# Recognition of the SchA ABM domain by a minibinder

The target was the ABM domain of the protein SchA from Streptomyces halstedii, and the binder was a miniprotein of 66 residues.

Target sequence: VRVVLMLDIRDGTQAEVLDAYERMSDRVAAVPGHISDQLCQSLENPTQWLITSEWESAPEFLAWANSEEHLEMVRPLEPYVRGTHSMRYSVL

Starting design: SPEEVREYRKGDYVVEVVIEDGNVVFYLYGENVDPDDFPFIFFFLKVRDAVKKEYPDYDFRRVLVQ

Modelled complex:
């Protein structure tokens, strides 16, 4: 499963978001079913960011996404993230 | 029959809080919203933090309503 998370990031907070992402990526690396993740920034609009990740299965991703650990990990992003949109894909 | 039911709103986000028998259950829903959107998560966490101050010994659970 590939997950694509689009993020609308508040202007001027790039360093803070990068730091938070690195901590999140380190923690999520040990989660059952996690394969990889990557953080990207739009070349056309610098406030539009992308986290793409790959998981062994949809149930494993959903278990993580619904977990208390995920909720508490997202909490520090409130000052920087104005909105998100998530899409999930099967890997053919 | 719950002991108490509350409703919290921010824009289109709704958090309904049901308090019963040592449990606090949060129902997250809204028109055309995804309860997993980070702004909704931020709103939910503020509501939960406030309710937890009132009921620190209750068990807390959330339900995503679609």
């Amino acid at each position: 499963v590939r997950v694509v998370l689009m993020l609308d990031i508040r202007d001027g907070t790039q360093a803070e978001v990068l730091d938070a992402y690195e901590r999140m990526s380190d923690r999520v690396a040990a989660v059952p079913g996690h394969i990889s993740d990557q953080l990207c920034q739009s070349l056309e609009n610098p406030t539009q960011w992308l986290i793409t990740s790959e998981w062994e299965s949809a149930p494993e991703f959903l278990a993580w996404a619904n977990s208390e650990e995920h909720l508490e990990m997202v909490r520090p992003l409130e000052p920087y993230v104005r909105g998100t949109h998530s899409m999930r894909y099967s890997v053919l | 029959s719950p002991e108490e039911v509350r409703e919290y709103r921010k824009g289109d986000y709704v958090v309904e809080v049901v308090i019963e028998d040592g449990n606090v259950v949060f129902y997250l829903y809204g028109e055309n919203v995804d309860p997993d959107d980070f702004p909704f998560i931020f709103f939910f966490l503020k509501v939960r933090d406030a309710v937890k101050k009132e009921y620190p010994d209750y068990d807390f659970r959330r339900v995503l309503v679609q």

The target's site combined a helical stretch with neighbouring strands. Leu5, Leu71, Val74, Leu77 and Val81 offered nonpolar surface, Thr84 offered hydrogen bonding, and Glu68, Glu72, Arg75, Glu78 and Arg88 supplied charge. All structures and binding effects described here were computed, not measured.

## Trial 1

Three replacements were made in the binder's helix: proline 39, lysine 46 and aspartate 49, each to asparagine. The proline had rested on target Gly83, while the lysine and aspartate had formed salt bridges with Glu78 and Arg75, respectively. In silico, affinity fell far below that of the starting design. No reliable binding arrangement emerged, possibly because neutral amides could not stand in for two charge pairs.

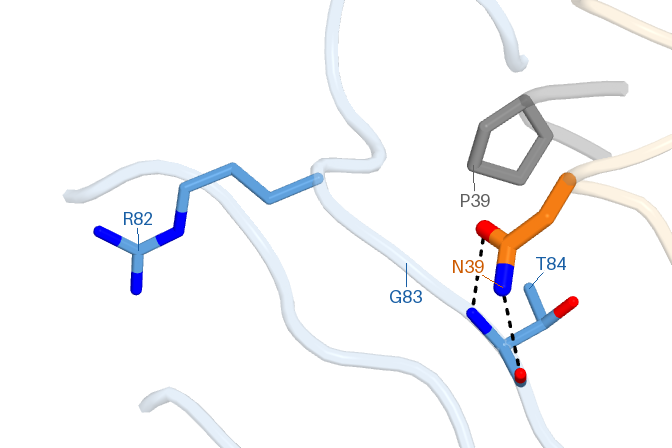
Proline 39 to asparagine beside target Arg82, Gly83 and Thr84, with the old side chain gray, the new one orange and target residues blue. Dashes in these pictures mark polar contacts in a single prediction; a bond that most other predictions lack is treated as absent in the text.

## Trial 2

Aspartate 37 was changed to asparagine, phenylalanine 38 to leucine and isoleucine 41 to valine. The aspartate had grazed target Thr84 and His85, the ring had contacted Leu5, Val74, Leu77, Val81 and Thr84, and the isoleucine had met Leu71 and Val74. Binding was predicted to be about unchanged, and the starting design stayed. Both smaller nonpolar residues touched less of the target, but new contacts, including a salt bridge from binder Asp34 to target Arg88, may have compensated.

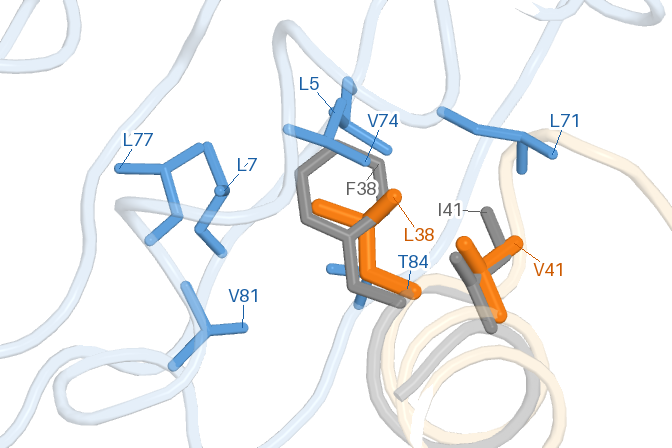
Phenylalanine 38 to leucine and isoleucine 41 to valine, with target Leu71, Val74 and Thr84.

## Trial 3

This trial changed aspartate 37 to tyrosine, phenylalanine 38 to isoleucine and leucine 45 to glutamine. The first two had adjoined target Thr84, and the leucine had lain against Leu71 and Arg75. The replacements sharply reduced predicted affinity. The binder could not be placed with confidence, so loss of nonpolar packing was only a plausible cause.

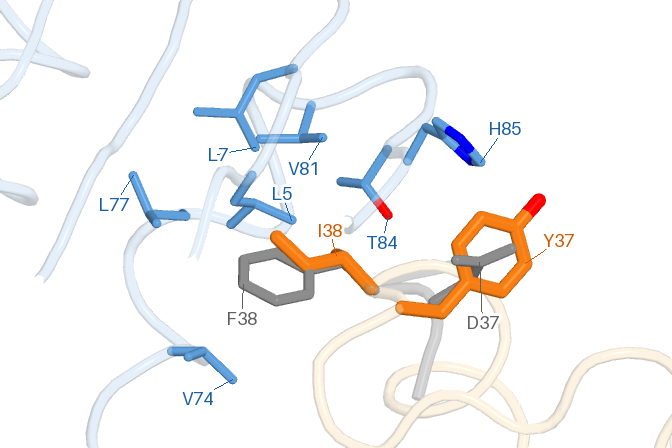
Phenylalanine 38 to isoleucine and aspartate 37 to tyrosine, with target Val74, Thr84 and His85.

## Trial 4

Phenylalanine 38, seated on the target's nonpolar patch, was changed to asparagine, and phenylalanine 44, which had brushed target Leu71, to isoleucine. Computed affinity declined relative to the starting design. Binder Asn38 kept the backbone hydrogen bond to target Thr84 but left the nonpolar patch, and the salt bridge to Glu78 disappeared. These losses probably outweighed the new isoleucine's closer packing against Leu71.

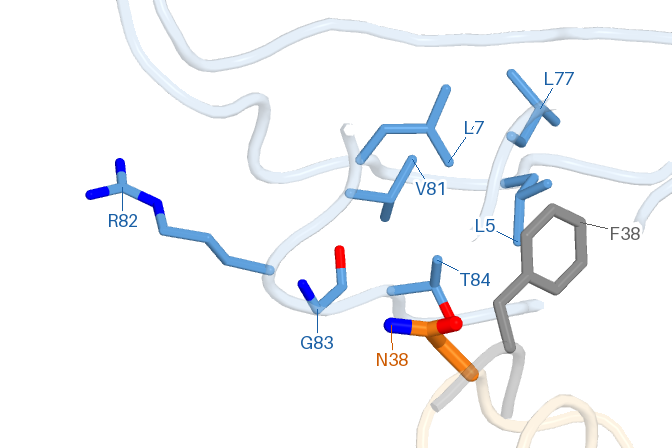
Phenylalanine 38 to asparagine, with target Leu5, Leu77, Gly83 and Thr84.

## Trial 5

The replacements were phenylalanine 42 to arginine and lysine 46 to asparagine. The ring had covered target Val74, Leu77 and Glu78, and the lysine had paired with Glu78. The prediction was much weaker binding. No dependable complex formed, perhaps because a charge had been introduced over nonpolar surface just as a salt bridge was removed.

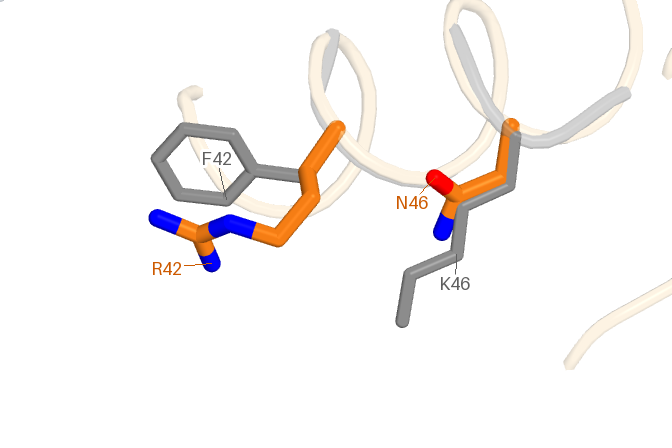
Phenylalanine 42 to arginine and lysine 46 to asparagine, with the old binder superimposed on the new pose.

## Trial 6

Valine 25, which had no lasting target contact, was changed to isoleucine, and phenylalanine 38, on the nonpolar patch, to leucine. The pair was roughly neutral for predicted affinity and was not kept. Binder Leu38 retained contact with target Val74 and Thr84, including the backbone hydrogen bond, suggesting that an aromatic ring was dispensable here.

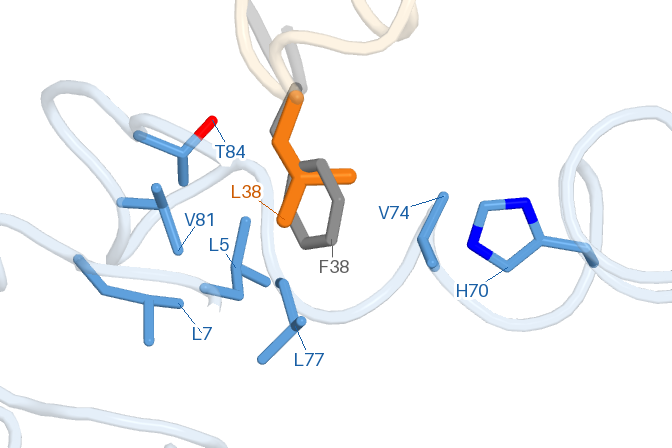
Phenylalanine 38 to leucine, with target Leu5, Val74, Leu77 and Thr84.

## Trial 7

Aspartate 36, in a binder loop, was changed to leucine, and arginine 48, in the helix, to lysine. The aspartate had grazed target Asn66. The arginine had bridged to Glu68 and Glu72 while lying near the like-charged Arg75. In silico, affinity improved, and this became the best design so far.

Binder Leu36 packed against target Phe61 and Ala65, while the lysine kept the Glu68 bridge without approaching Arg75. Binder Asp34 and Arg62 also gained contacts with target Arg88 and Asn66, respectively. Added packing and reduced repulsion could each have contributed.

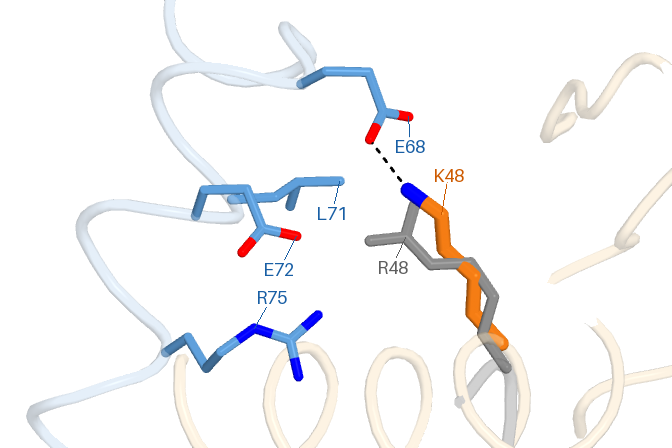
Arginine 48 to lysine, with target Glu68, Glu72 and Arg75.

## Trial 8

Aspartate 37 was changed to asparagine, proline 39 to threonine and arginine 62 to leucine. The aspartate had hydrogen-bonded to target Thr84 and the proline had met Gly83. The arginine, on a strand, had touched Asn66 and Leu71 and bonded to the Asn66 backbone. Binding was expected to weaken relative to the best design so far. The new leucine lay against target Glu68 and Leu71, but both hydrogen bonds and the Glu78 salt bridge vanished, and contact with Gly83 loosened. Any of these losses might have mattered.

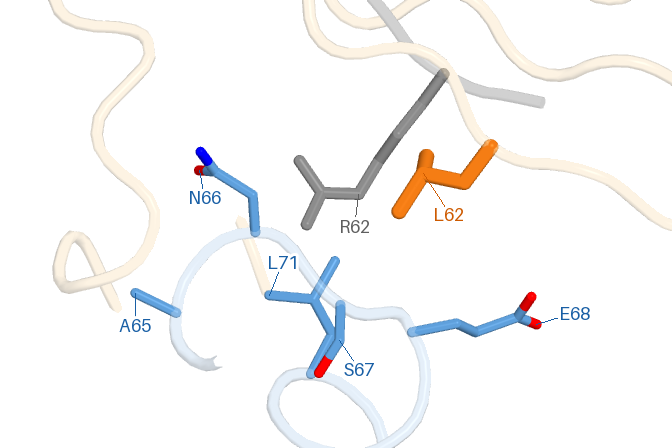
Arginine 62 to leucine, with target Asn66, Glu68 and Leu71.

## Trial 9

This trial changed phenylalanine 38 to histidine, lysine 46 to tryptophan and leucine 64 to tyrosine. They had, respectively, covered the target's nonpolar patch, paired with Glu78 and brushed Asn66. The replacements greatly reduced modelled affinity. The binder's placement became uncertain, conceivably through the more polar ring at position 38 and the missing charge at 46.

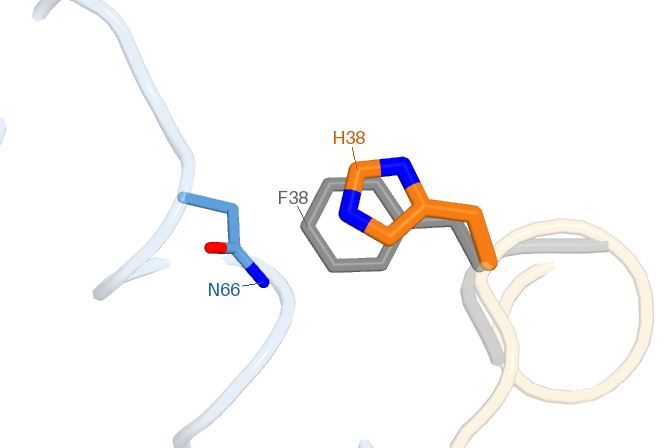
Phenylalanine 38 to histidine near target Asn66, with the old binder superimposed on the new pose.

## Trial 10

Aspartate 37, hydrogen-bonded to target Thr84, was changed to leucine, and aspartate 49, paired with target Arg75, to glutamine. Computed affinity dropped far below that of the best design so far, with no reliable arrangement. As in trial 1, the charge at binder position 49 had been removed, which suggested a role for its salt bridge without isolating it.

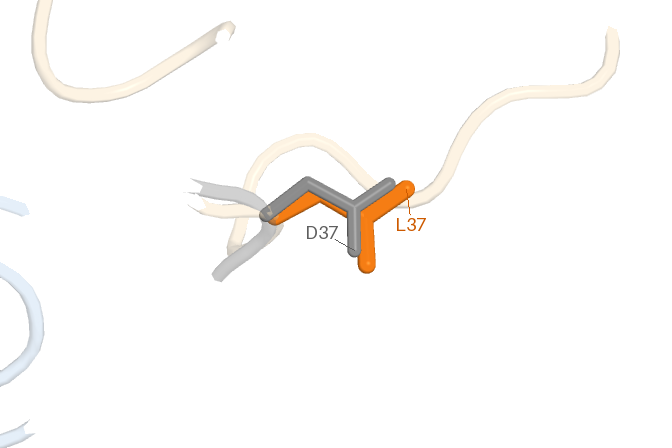
Aspartate 37 to leucine, with the old binder superimposed on the new pose.

## Trial 11

The replacements were aspartate 34 to alanine, phenylalanine 42 to histidine and leucine 45 to aspartate. The original aspartate had paired with target Arg88, the ring had covered Val74, Leu77, Glu78 and Val81, and the leucine had met Leu71 and Arg75. Far weaker binding was predicted. No trustworthy complex remained to inspect, but losing a salt bridge while making the helix face more polar was a likely cause.

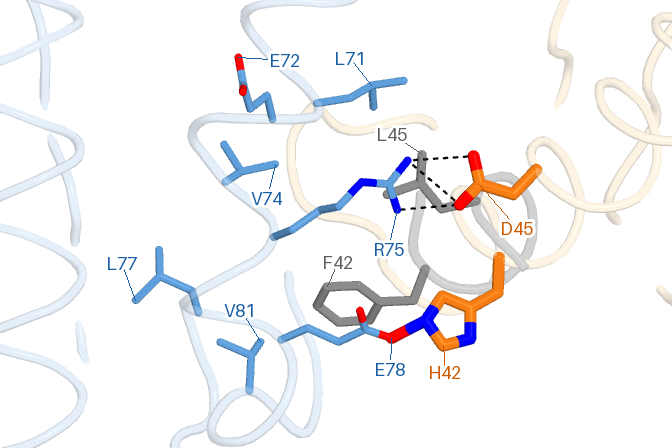
Phenylalanine 42 to histidine and leucine 45 to aspartate, with target Leu71, Val74, Arg75 and Leu77.

## Trial 12

Aspartate 37 was changed to asparagine, phenylalanine 44 to tyrosine and arginine 62 to leucine. The aspartate and arginine had hydrogen-bonded to target Thr84 and Asn66, respectively, and the ring had rested on Leu71. The replacements enhanced predicted affinity and were carried forward.

Binder Tyr44 packed against target Glu68 and Leu71 and hydrogen-bonded to Glu68, while the new leucine also met Leu71. Trial 8 had shared the other two replacements, so the difference pointed to the tyrosine's hydroxyl, the retention of binder Pro39, or both.

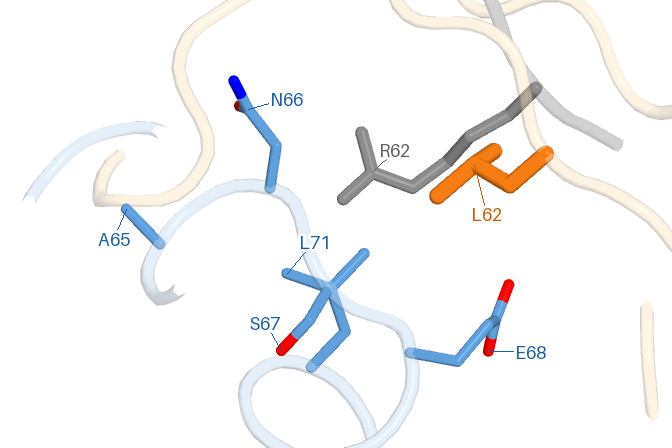
Arginine 62 to leucine, with target Ala65, Asn66, Glu68 and Leu71.

## Trial 13

This trial changed leucine 36 to valine, phenylalanine 38 to methionine and leucine 45 to tyrosine. They had touched target Ser86, the nonpolar patch and Arg75, respectively, the first two also bonding to Thr84 through the backbone. In silico, affinity declined steeply from the best design so far.

All three new residues found contacts, but the valine lacked the Thr84 bond. Binder Tyr45 hydrogen-bonded to target Glu68, while binder Tyr44 lost its own bond there and its packing on Leu71. The two tyrosines may have competed.

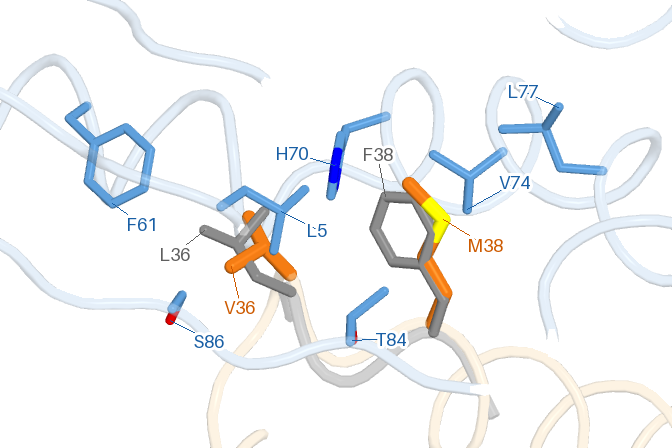
Phenylalanine 38 to methionine and leucine 36 to valine, with target Leu5, Phe61, Val74 and Thr84.

## Trial 14

Valine 5, which had no steady target contact, was changed to threonine, and leucine 36, which had engaged target Thr84 and Ser86, to phenylalanine. The prediction was weaker binding. Yet the ring kept those contacts and added target Leu5, Phe61, Trp64, Ala65 and His70. The contacts did not readily explain the decline.

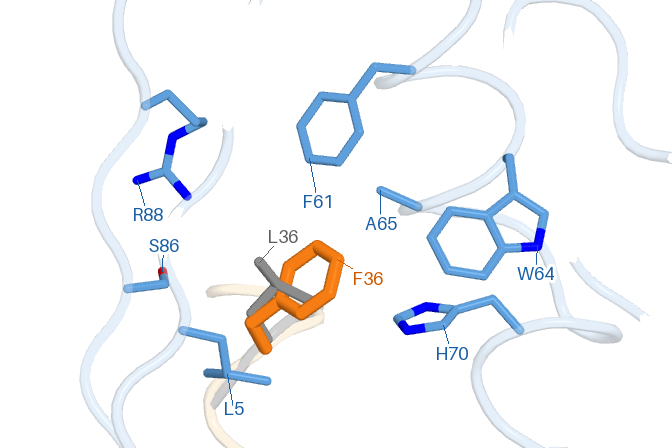
Leucine 36 to phenylalanine, with target Phe61, Trp64, His70 and Ser86.

## Trial 15

Phenylalanine 38 was changed to leucine, isoleucine 41 to valine and phenylalanine 60 to valine. The first had covered the target's nonpolar patch, the second had met Leu71, and the third had made no lasting contact. The replacements slightly enhanced predicted affinity and were kept.

The leucine held target Val74 and Thr84, and binder Val41 stayed on target Leu71. Binder Val60 just reached target Glu68, and binder Leu45 gained contact with target Glu72. These peripheral additions might have supplied the small gain.

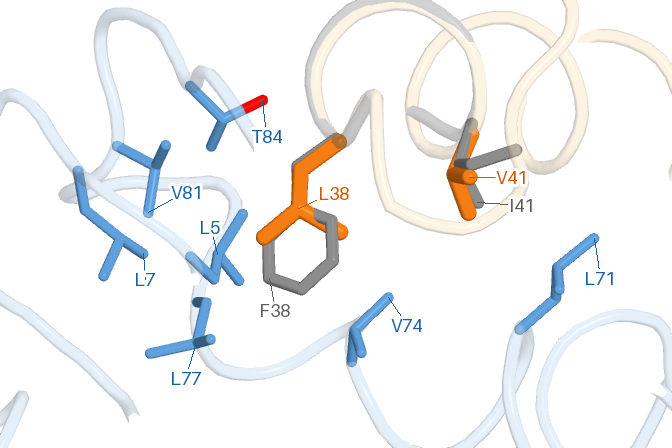
Phenylalanine 38 to leucine and isoleucine 41 to valine, with target Leu5, Leu71, Val74 and Thr84.

## Trial 16

On the binder's strands, tyrosine 13 was changed to tryptophan and leucine 64 to phenylalanine. The tyrosine had lacked steady target contact, and the leucine had grazed target Asn66. Computed affinity improved over the best design so far, and both were retained. The tryptophan stayed off the interface, whereas binder Phe64 packed against target Asn66 and Leu71, making its longer reach the likelier explanation.

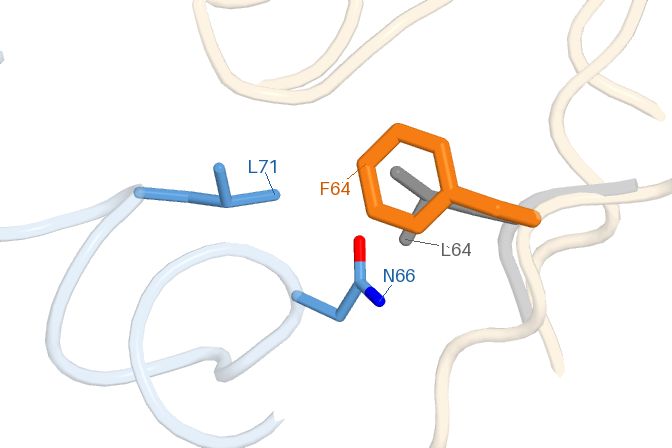
Leucine 64 to phenylalanine, with target Asn66 and Leu71.

## What the predictions favored

The design from trial 16 was the best overall, with predicted binding far better than at the start.

Final design: SPEEVREYRKGDWVVEVVIEDGNVVFYLYGENVDPLNLPFVFFYLKVKDAVKKEYPDYDVRLVFVQ

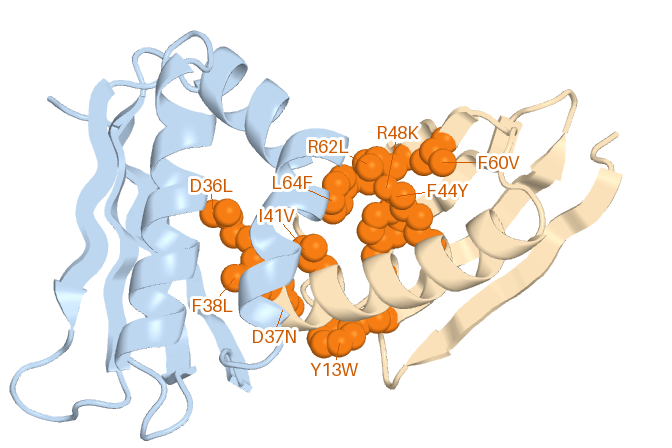
The final complex, with the target pale blue, the binder pale orange and side chains differing from the start as orange spheres.

The predictions favored a nonpolar helix face, with binder Leu38, Val41, Phe42 and Leu45 covering the surface around target Leu71, Val74 and Leu77. Position 38 accepted phenylalanine or leucine, and 41 isoleucine or valine. Around this face, binder Asp34, Lys46 and Asp49 paired with target Arg88, Glu78 and Arg75, respectively, and binder Lys48 with target Glu68 and Glu72.

Also favored were leucine at binder position 36, proline at 39 and backbone hydrogen bonds from 36 and 38 to target Thr84. Tyrosine at binder position 44 offered a hydrogen bond to target Glu68, and nonpolar side chains at binder positions 62 and 64 met target Leu71.

Although the replacements always came in groups, the predictions consistently disfavored variants that put polar or charged side chains at binder positions 38, 42 or 45, replaced the proline at 39, or removed the charges at 46 or 49.